# Side-chain replacements in a minibinder against a RelE/StbE family toxin

The target was a bacterial mRNA interferase toxin of the RelE/StbE family, from a type II toxin-antitoxin system.

Target sequence: MIYSVKFTHQAEEDIVRLDKPIAQHVSNKIDWLSQSIEYITPFPFGDKYKGKYKLRVGDWRVIYSFEHTTQIITVYAVRHRSEVYKI

Starting binder sequence: SEEKRQYEAFKKEFERIEKKFDEMLKEGAPIEDFKHLLIALKHIHETTEDYVEHGLSEGKEESRKLRKKALKLLRKMRKLIKKIEEVIRELQ

Folding the sequences together gives this model.
Amino acid sequence: MIYSVKFTHQAEEDIVRLDKPIAQHVSNKIDWLSQSIEYITPFPFGDKYKGKYKLRVGDWRVIYSFEHTTQIITVYAVRHRSEVYKI
Amino acid sequence: SEEKRQYEAFKKEFERIEKKFDEMLKEGAPIEDFKHLLIALKHIHETTEDYVEHGLSEGKEESRKLRKKALKLLRKMRKLIKKIEEVIRELQ
């Protein structure tokens, strides 16, 4: 079952700012997520992104949520790992 | 601790996958079930790798112990990945 993917305005801006090879890798991994989400156990973020999950793409993280009833994945941001794992 | 809670969640998910694999072998599950289980296992493996690389504090003794445990868990995951891939090849 393939989920539809929606991007927030912030996510669109984040992706536009990425170098093309990184943006392509991010896009490919989001496509993979849309095809795979029902088979995996998404692991939530801690407090910083409460209610959201992360998808690893090299040094970058796609921050997303999903809804089984509508079969929609919403991408909220694409951030560098250093922003996500601050000590 | 959050680090310990995360490690325990990865371990629990791996154990669930191990148990499901054993059940599927005994029941003679279709190839598609093994392919889906492999997707789940590769995802938790990648998540655990990320935890080892970026999710643990440096310099703390408990974090070093968790790192050792997570590295051992990753080796077990890789072994199971190979077993599931072999089963899929046999069923093709």
């Amino acid at each position: 079952m393939i989920y539809s993917v929606k991007f927030t305005h912030q996510a669109e801006e984040d992706i536009v700012r990425l170098d093309k090879p990184i943006a392509q890798h991010v896009s490919n991994k989001i496509d993979w997520l849309s095809q795979s989400i029902e088979y995996i156990t998404p692991f939530p973020f801690g407090d910083k992104y409460k209610g959201k999950y992360k998808l690893r793409v090299g040094d970058w993280r796609v921050i997303y949520s999903f809804e089984h009833t509508t079969q929609i994945i919403t991408v909220y941001a694409v951030r560098h790992r250093s922003e996500v794992y601050k000590i | 601790s959050e680090e310990k809670r995360q490690y325990e969640a990865f371990k629990k998910e791996f154990e669930r996958i191990e148990k499901k694999f054993d059940e599927m072998l005994k029941e003679g599950a279709p190839i598609e079930d093994f392919k889906h289980l492999l997707i789940a296992l590769k995802h938790i493996h990648e998540t655990t790798e990320d935890y080892v690389e970026h999710g643990l504090s440096e310099g703390k003794e408990e974090s070093r112990k968790l790192r050792k445990k997570a590295l051992k868990l990753l080796r077990k995951m890789r072994k199971l990945i190979k077993k599931i891939e072999e089963v899929i090849r046999e069923l093709q």

Every structure and outcome below reflects a computational view of the interface, not a laboratory measurement.

## The periphery and the target's Thr41 loop

The first design carried D33E, at a position in the binder's second helix where aspartate made no lasting contact with the target. The replacement was predicted to be a wash. Glu33 found no steady partner either, which probably explained the indifference, and the starting binder remained the parent sequence.

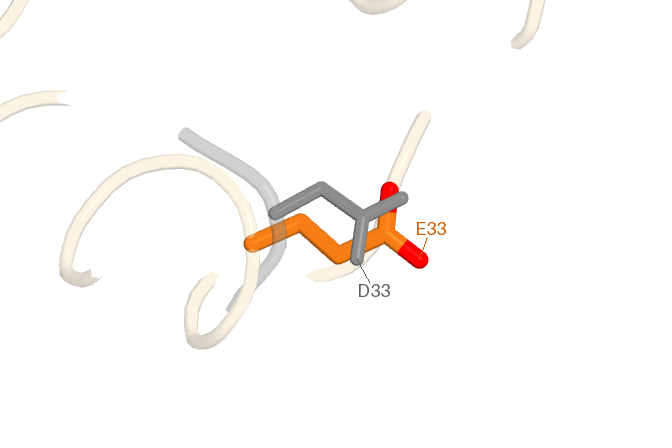
D33E, with the old side chain in gray and the new in orange; target residues, blue in other close-ups, are too distant to be drawn. Only one of the repeated predictions is pictured each time, with dashes for its possible hydrogen bonds; only those that persist from model to model count as bonds in the text.

E13R replaced a glutamate in the binder's first helix that hydrogen-bonded to target Thr41. In the prediction it fell far short of the parent sequence and was discarded. The binder could no longer be placed reliably on the target, perhaps because arginine cannot accept a hydrogen bond as a carboxylate does.

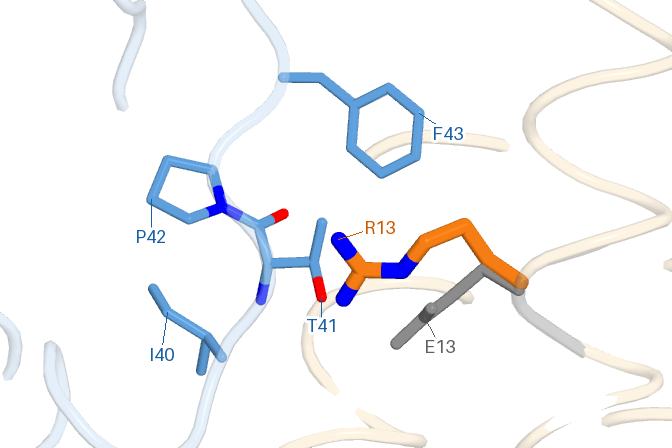
E13R overlaid on the parent pose, beside target Ile40, Thr41, Pro42 and Phe43.

The next design combined A9D, D50K and H54F. Binder Ala9 had rested on target Phe43, and His54 on target Arg81 and Tyr85. Binder Asp50 had formed salt bridges with target Lys54 and Arg61, lain against Arg56 and Tyr85, and hydrogen-bonded to that tyrosine. Checked in silico, the set looked like a severe downgrade, and no dependable pose emerged. A lysine facing several basic residues was a likely liability, although its effect was not isolated.

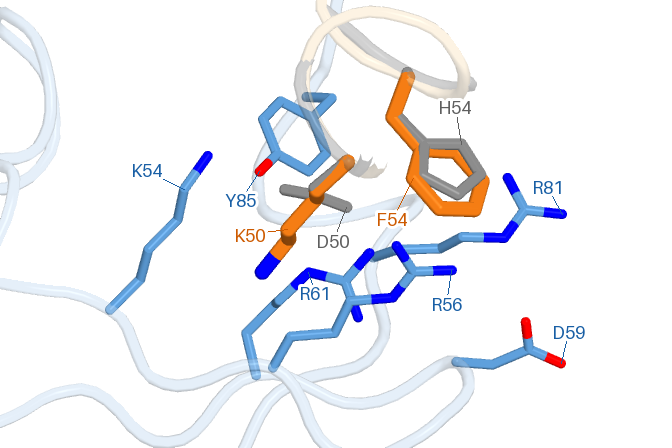
D50K and H54F overlaid on the parent pose, near target Lys54, Arg56, Arg61, Arg81 and Tyr85.

E13S put a small hydroxyl side chain in place of the glutamate bonded to target Thr41. The computed result was a large regression from the parent sequence, with the binding mode unresolved. Serine can form hydrogen bonds, but it may have lacked the necessary reach or charge.

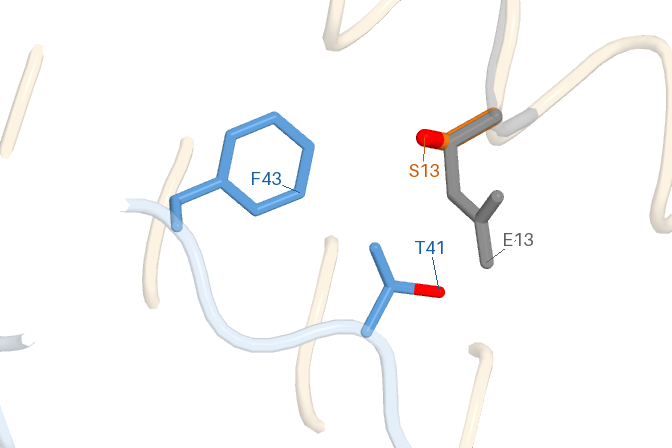
E13S overlaid on the parent pose, with target Thr41 and Phe43.

E13I and I44F together changed the same glutamate and a second-helix isoleucine that leaned on target Phe43. With both in place, the binder was expected to bind far more weakly, and its placement became uncertain. Loss of the glutamate could have sufficed, so little could be concluded about binder Phe44.

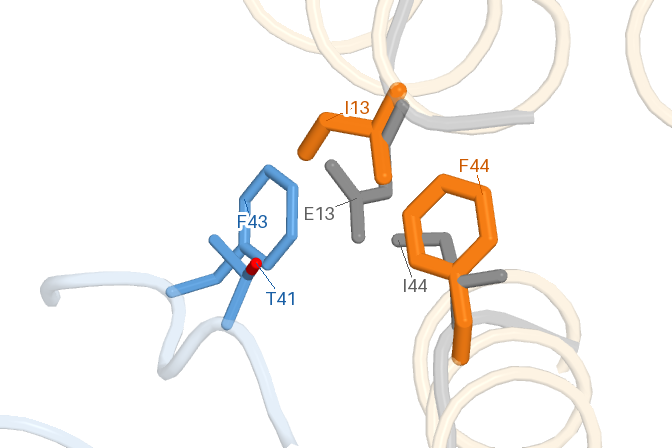
E13I and I44F overlaid on the parent pose, with target Thr41 and Phe43.

## Packing along the two binder helices

A40W and H54Y enlarged two second-helix residues: Ala40, which only grazed target Tyr39 and Ile40, and His54, which lay against target Arg81 and Tyr85. The pair was predicted to be a major setback and gave no trustworthy complex. Crowding by tryptophan was one possible cause, but the tyrosine might also have contributed.

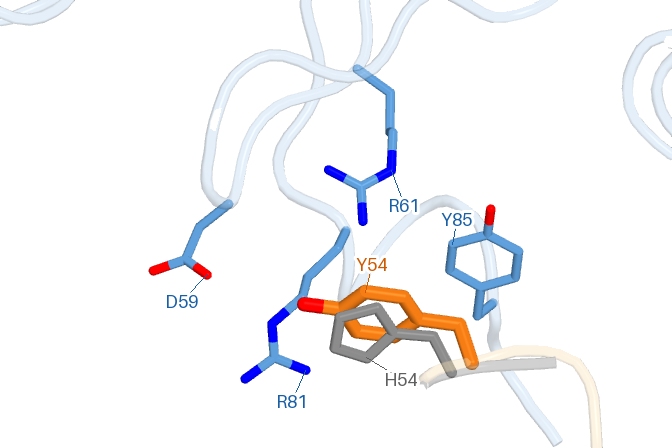
H54Y overlaid on the parent pose, near target Asp59, Arg61, Arg81 and Tyr85.

I39F was paired with E46L. Binder Ile39 had touched target Tyr39, while Glu46 had formed a salt bridge with target Lys29 and lain along Arg56. As modelled, this design greatly underperformed the parent sequence and had no well-defined orientation. Either the bulkier ring or the removal of an acid from basic surroundings could have been responsible.

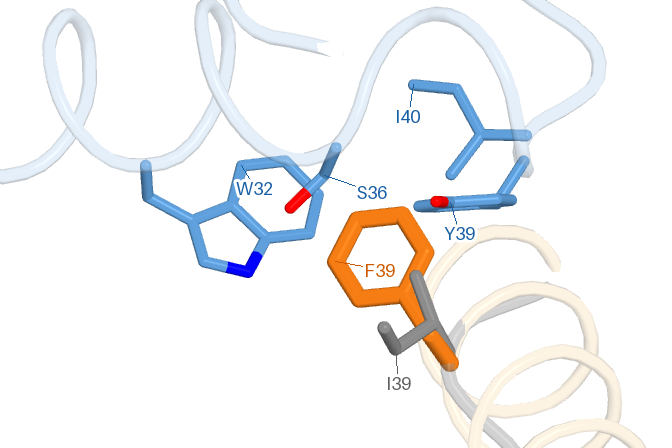
I39F overlaid on the parent pose, among target Trp32, Ser36, Tyr39 and Ile40.

F10V shrank a first-helix phenylalanine that packed against target Phe43. In silico it looked like an even exchange, and the parent sequence was retained. Binder Val10 still reached Phe43, suggesting that this contact did not require an aromatic ring.

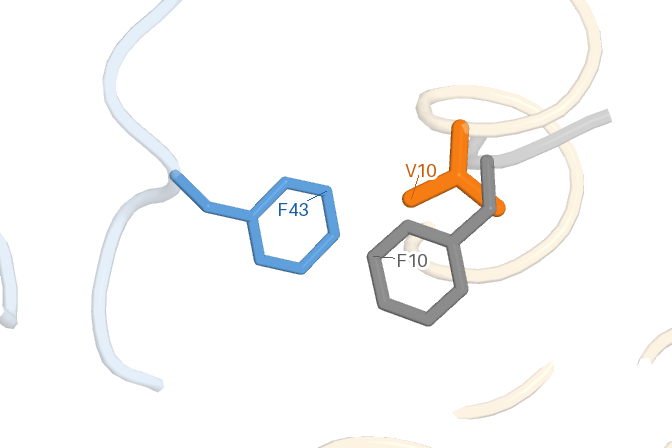
F10V beside target Phe43.

H43E and D50P altered the binder histidine resting on target Ile40 and the aspartate bridging target Lys54 and Arg61. The prediction showed a steep decline from the parent sequence and no credible docking. Proline removes the charge and tends to disrupt a helix, while glutamate is a poor partner for isoleucine, so both replacements were suspect.

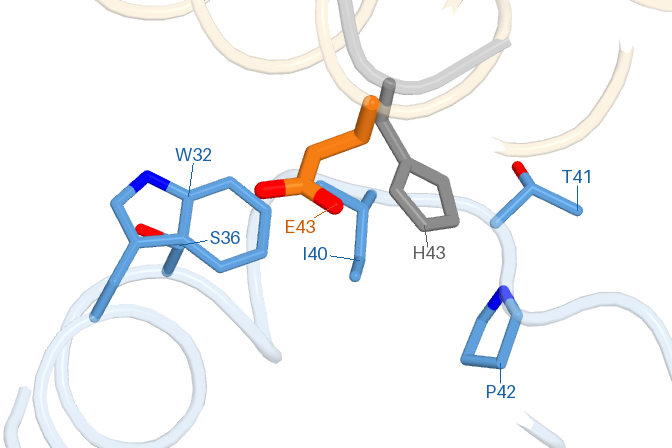
H43E overlaid on the parent pose, near target Trp32, Ser36, Ile40, Thr41 and Pro42.

E13D kept the charge of the binder residue bonded to target Thr41 but shortened it by one methylene group. With this replacement, predicted binding was far worse, and the complex could not be modelled with confidence. Negative charge alone was apparently insufficient, and the carboxylate probably needed the full reach of glutamate.

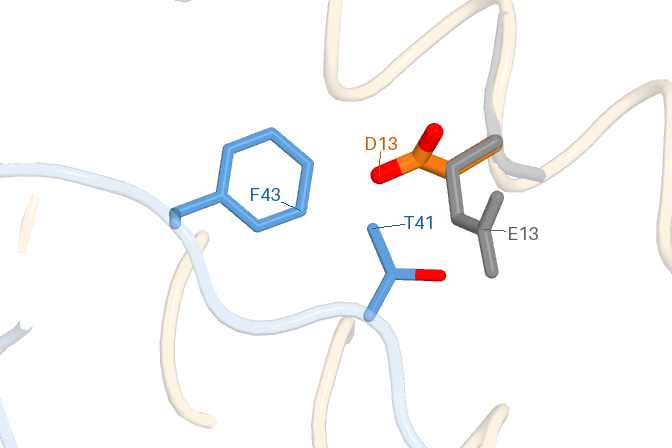
E13D overlaid on the parent pose, with target Thr41 and Phe43.

## The second helix, from target Tyr39 to the basic patch

A40L, E46K and H54L came together, still on the starting sequence. Binder Ala40 had brushed target Tyr39 and Ile40, Glu46 had contacted target Lys29 and Arg56, and His54 had met target Arg81 and Tyr85. The combination was computed to be a large setback, leaving no reliable contacts to inspect. Repulsion between the new lysine and its basic neighbours was plausible, though neither leucine could be excluded.

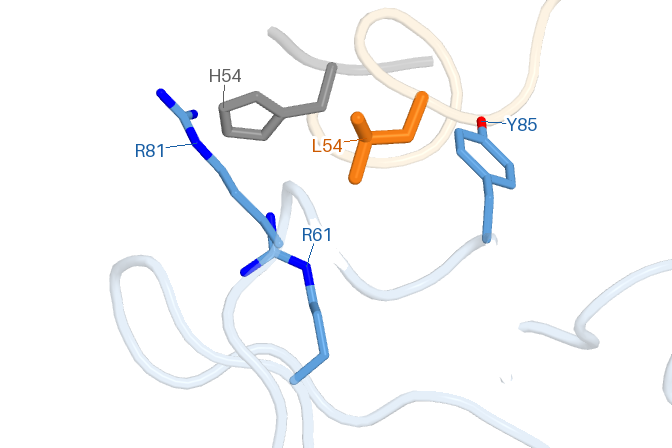
H54L with target Arg61, Arg81 and Tyr85.

A40N and E46D changed two of those positions again, the alanine at the edge of target Tyr39 and Ile40 and the glutamate paired with target Lys29. This design was predicted to outperform the parent sequence and took its place. Binder Asn40 packed against target Tyr39 and Ile40 and hydrogen-bonded to the backbone of Thr41, against which binder Glu13 now also packed. Binder Asp46 formed its salt bridge with target Arg56 instead of Lys29. The gain may have come from a firmer hold on the loop, the new charge pairing, or both.

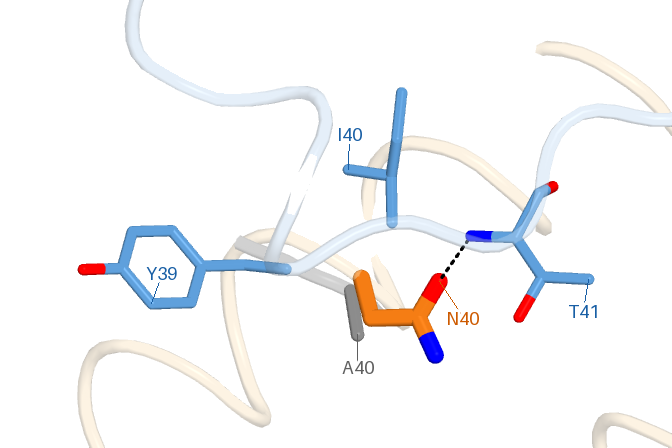
A40N with target Tyr39, Ile40 and Thr41.

On this background, I44A trimmed the binder isoleucine that contacted target Phe43. Examined computationally, it looked like an upgrade and was carried forward. Ala44 still touched the ring, so the contacts alone did not explain the gain. A smaller side chain may have let the helix settle more comfortably against the loop.

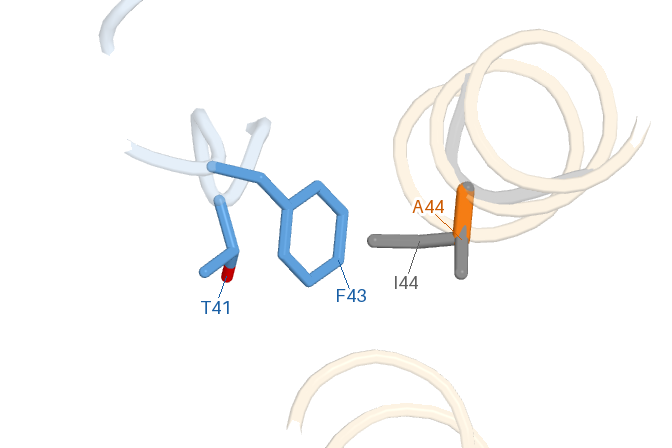
I44A with target Thr41 and Phe43.

K4R, T47Q and H54N followed as a set. Binder Lys4, in the first helix, had no persistent partner, and Thr47 lay against target Phe43. Binder His54 touched target Arg81 and Tyr85 and by now also hydrogen-bonded to that arginine. The modelled result was an improvement, and all three replacements entered the parent sequence. Gln47 kept the Phe43 contact and added hydrogen bonds to the backbone and side chain of target Lys54. Binder Asn54 preserved the bond to Arg81 and the packing on Tyr85, while Arg4 remained unengaged. Glutamine's reach to the target strand was an attractive explanation, but no design tested it alone.

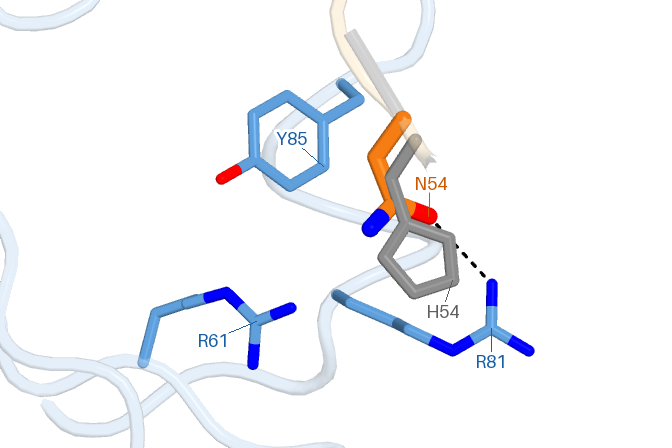
H54N with target Arg61, Arg81 and Tyr85.

## Polar contacts on either side of target Phe43

Q47Y replaced the new glutamine, which spanned target Phe43 and Lys54. With tyrosine there, the binder was expected to bind much less well. Tyr47 packed against both residues and kept the bond to the Lys54 backbone, but not that to its side chain. Elsewhere, the backbone of binder Asp46 gained a hydrogen bond to target Arg56, while binder Glu2 lost one that it had been making to the backbone of target Gly46. The rigid ring may have shifted the way the helices sat.

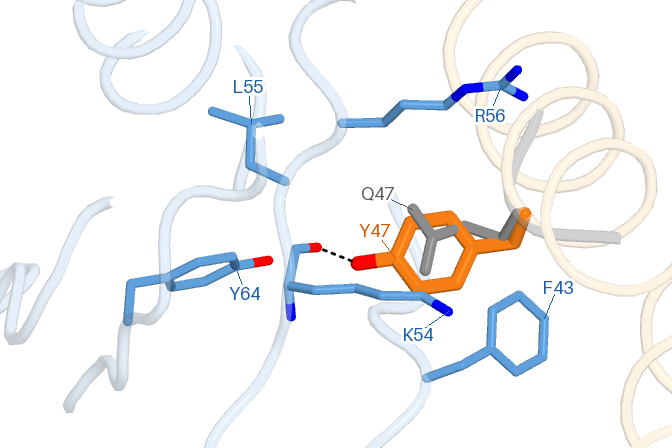
Q47Y among target Phe43, Lys54, Leu55, Arg56 and Tyr64.

F10Y, E13R and H36Y were then combined. In the parent sequence, Phe10 touched target Phe43, Glu13 engaged target Thr41 and Phe43, and His36 lay on target Tyr39. The set was predicted to be a serious setback, and no convincing arrangement was found. E13R had been damaging alone in the starting binder, so the effects of the tyrosines remained unknown.

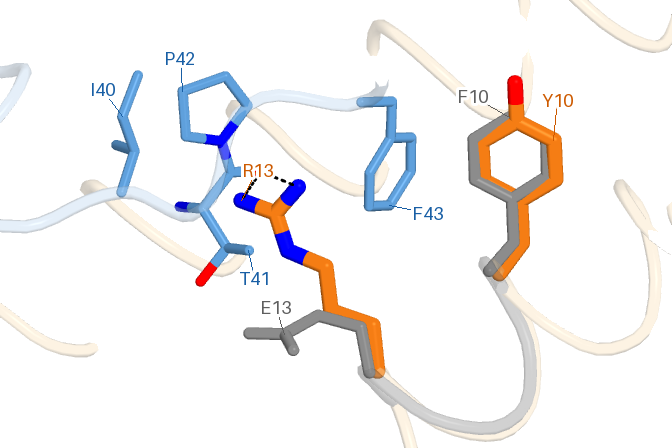
E13R and F10Y overlaid on the parent pose, beside target Ile40, Thr41, Pro42 and Phe43.

E13M substituted a nonpolar chain of similar length for the glutamate at target Thr41 and Phe43. Its computed standing was far below that of the parent sequence. Met13 packed against both residues, but the hydrogen bond to Thr41 disappeared, as did that between binder Glu2 and target Gly46. Filling the space was apparently no substitute for the carboxylate.

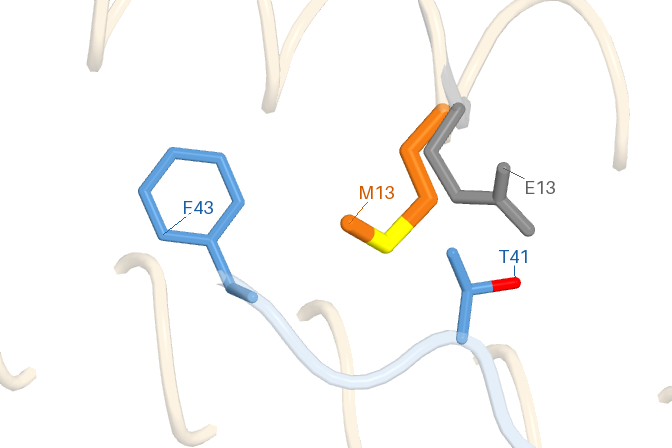
E13M with target Thr41 and Phe43.

E13Q, Q47E and D50E made conservative changes to the binder residues that held, respectively, target Thr41, target Lys54 and the basic patch beside Tyr85. In silico the design looked like a major downgrade and was not kept. Gln13 still hydrogen-bonded to Thr41, Glu47 formed a salt bridge with Lys54 without the backbone bond, and Glu50 paired with target Arg56 and Arg61 rather than Lys54 and Arg61. Binder Glu2 lost its bond to target Gly46, and binder Ala44 and Asp46 no longer packed against target Phe43 and Arg56. These scattered losses suggested an altered fit that could not be assigned to one replacement.

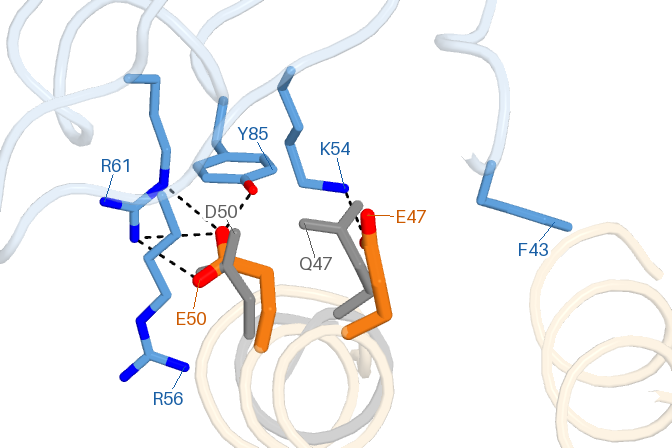
D50E and Q47E among target Phe43, Lys54, Arg56, Arg61 and Tyr85.

## The interface as a whole

The best design carried K4R, A40N, I44A, E46D, T47Q and H54N. It was predicted to bind far better than the starting binder, and its interface was modelled with confidence.

Final binder sequence: SEERRQYEAFKKEFERIEKKFDEMLKEGAPIEDFKHLLINLKHAHDQTEDYVENGLSEGKEESRKLRKKALKLLRKMRKLIKKIEEVIRELQ

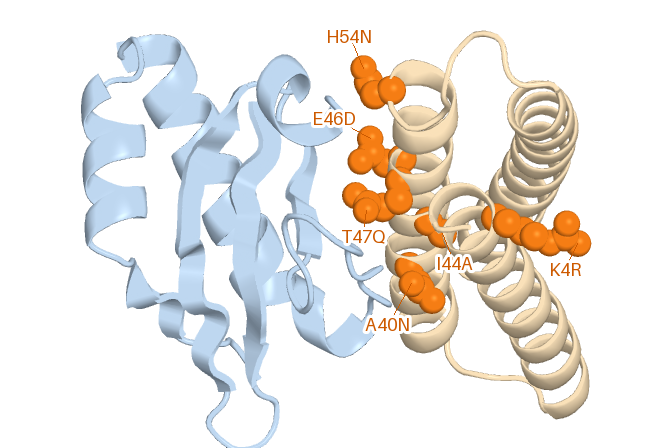
The final complex, with the target in pale blue, the binder in pale orange and the side chains that differ from the start as orange spheres.

The predictions favored a binder that held two regions of the target. At the first, running from target Tyr39 to Gly46, they favored glutamate at binder position 13, where arginine, serine, aspartate and methionine each did far worse. Binder Asn40, Glu2 and Arg5 hydrogen-bonded to the loop's backbone, while His36 and His43 covered target Tyr39 and Ile40. Small nonpolar side chains sufficed around target Phe43: alanine sat at binder position 9, valine matched phenylalanine at 10, and alanine surpassed isoleucine at 44.

At the second region, formed by target Lys54, Arg56, Arg61, Arg81 and Tyr85, the favored design presented the acids Asp46, Glu49, Asp50 and Glu53, together with the hydrogen-bonding amides Gln47 and Asn54. The predictions argued most directly against replacing binder Glu13 or placing tyrosine at 47. Less certainly, because these changes came only in combinations, they also disfavored bulky hydrophobic residues at binder position 40 and the loss of negative charge at 46 or 50.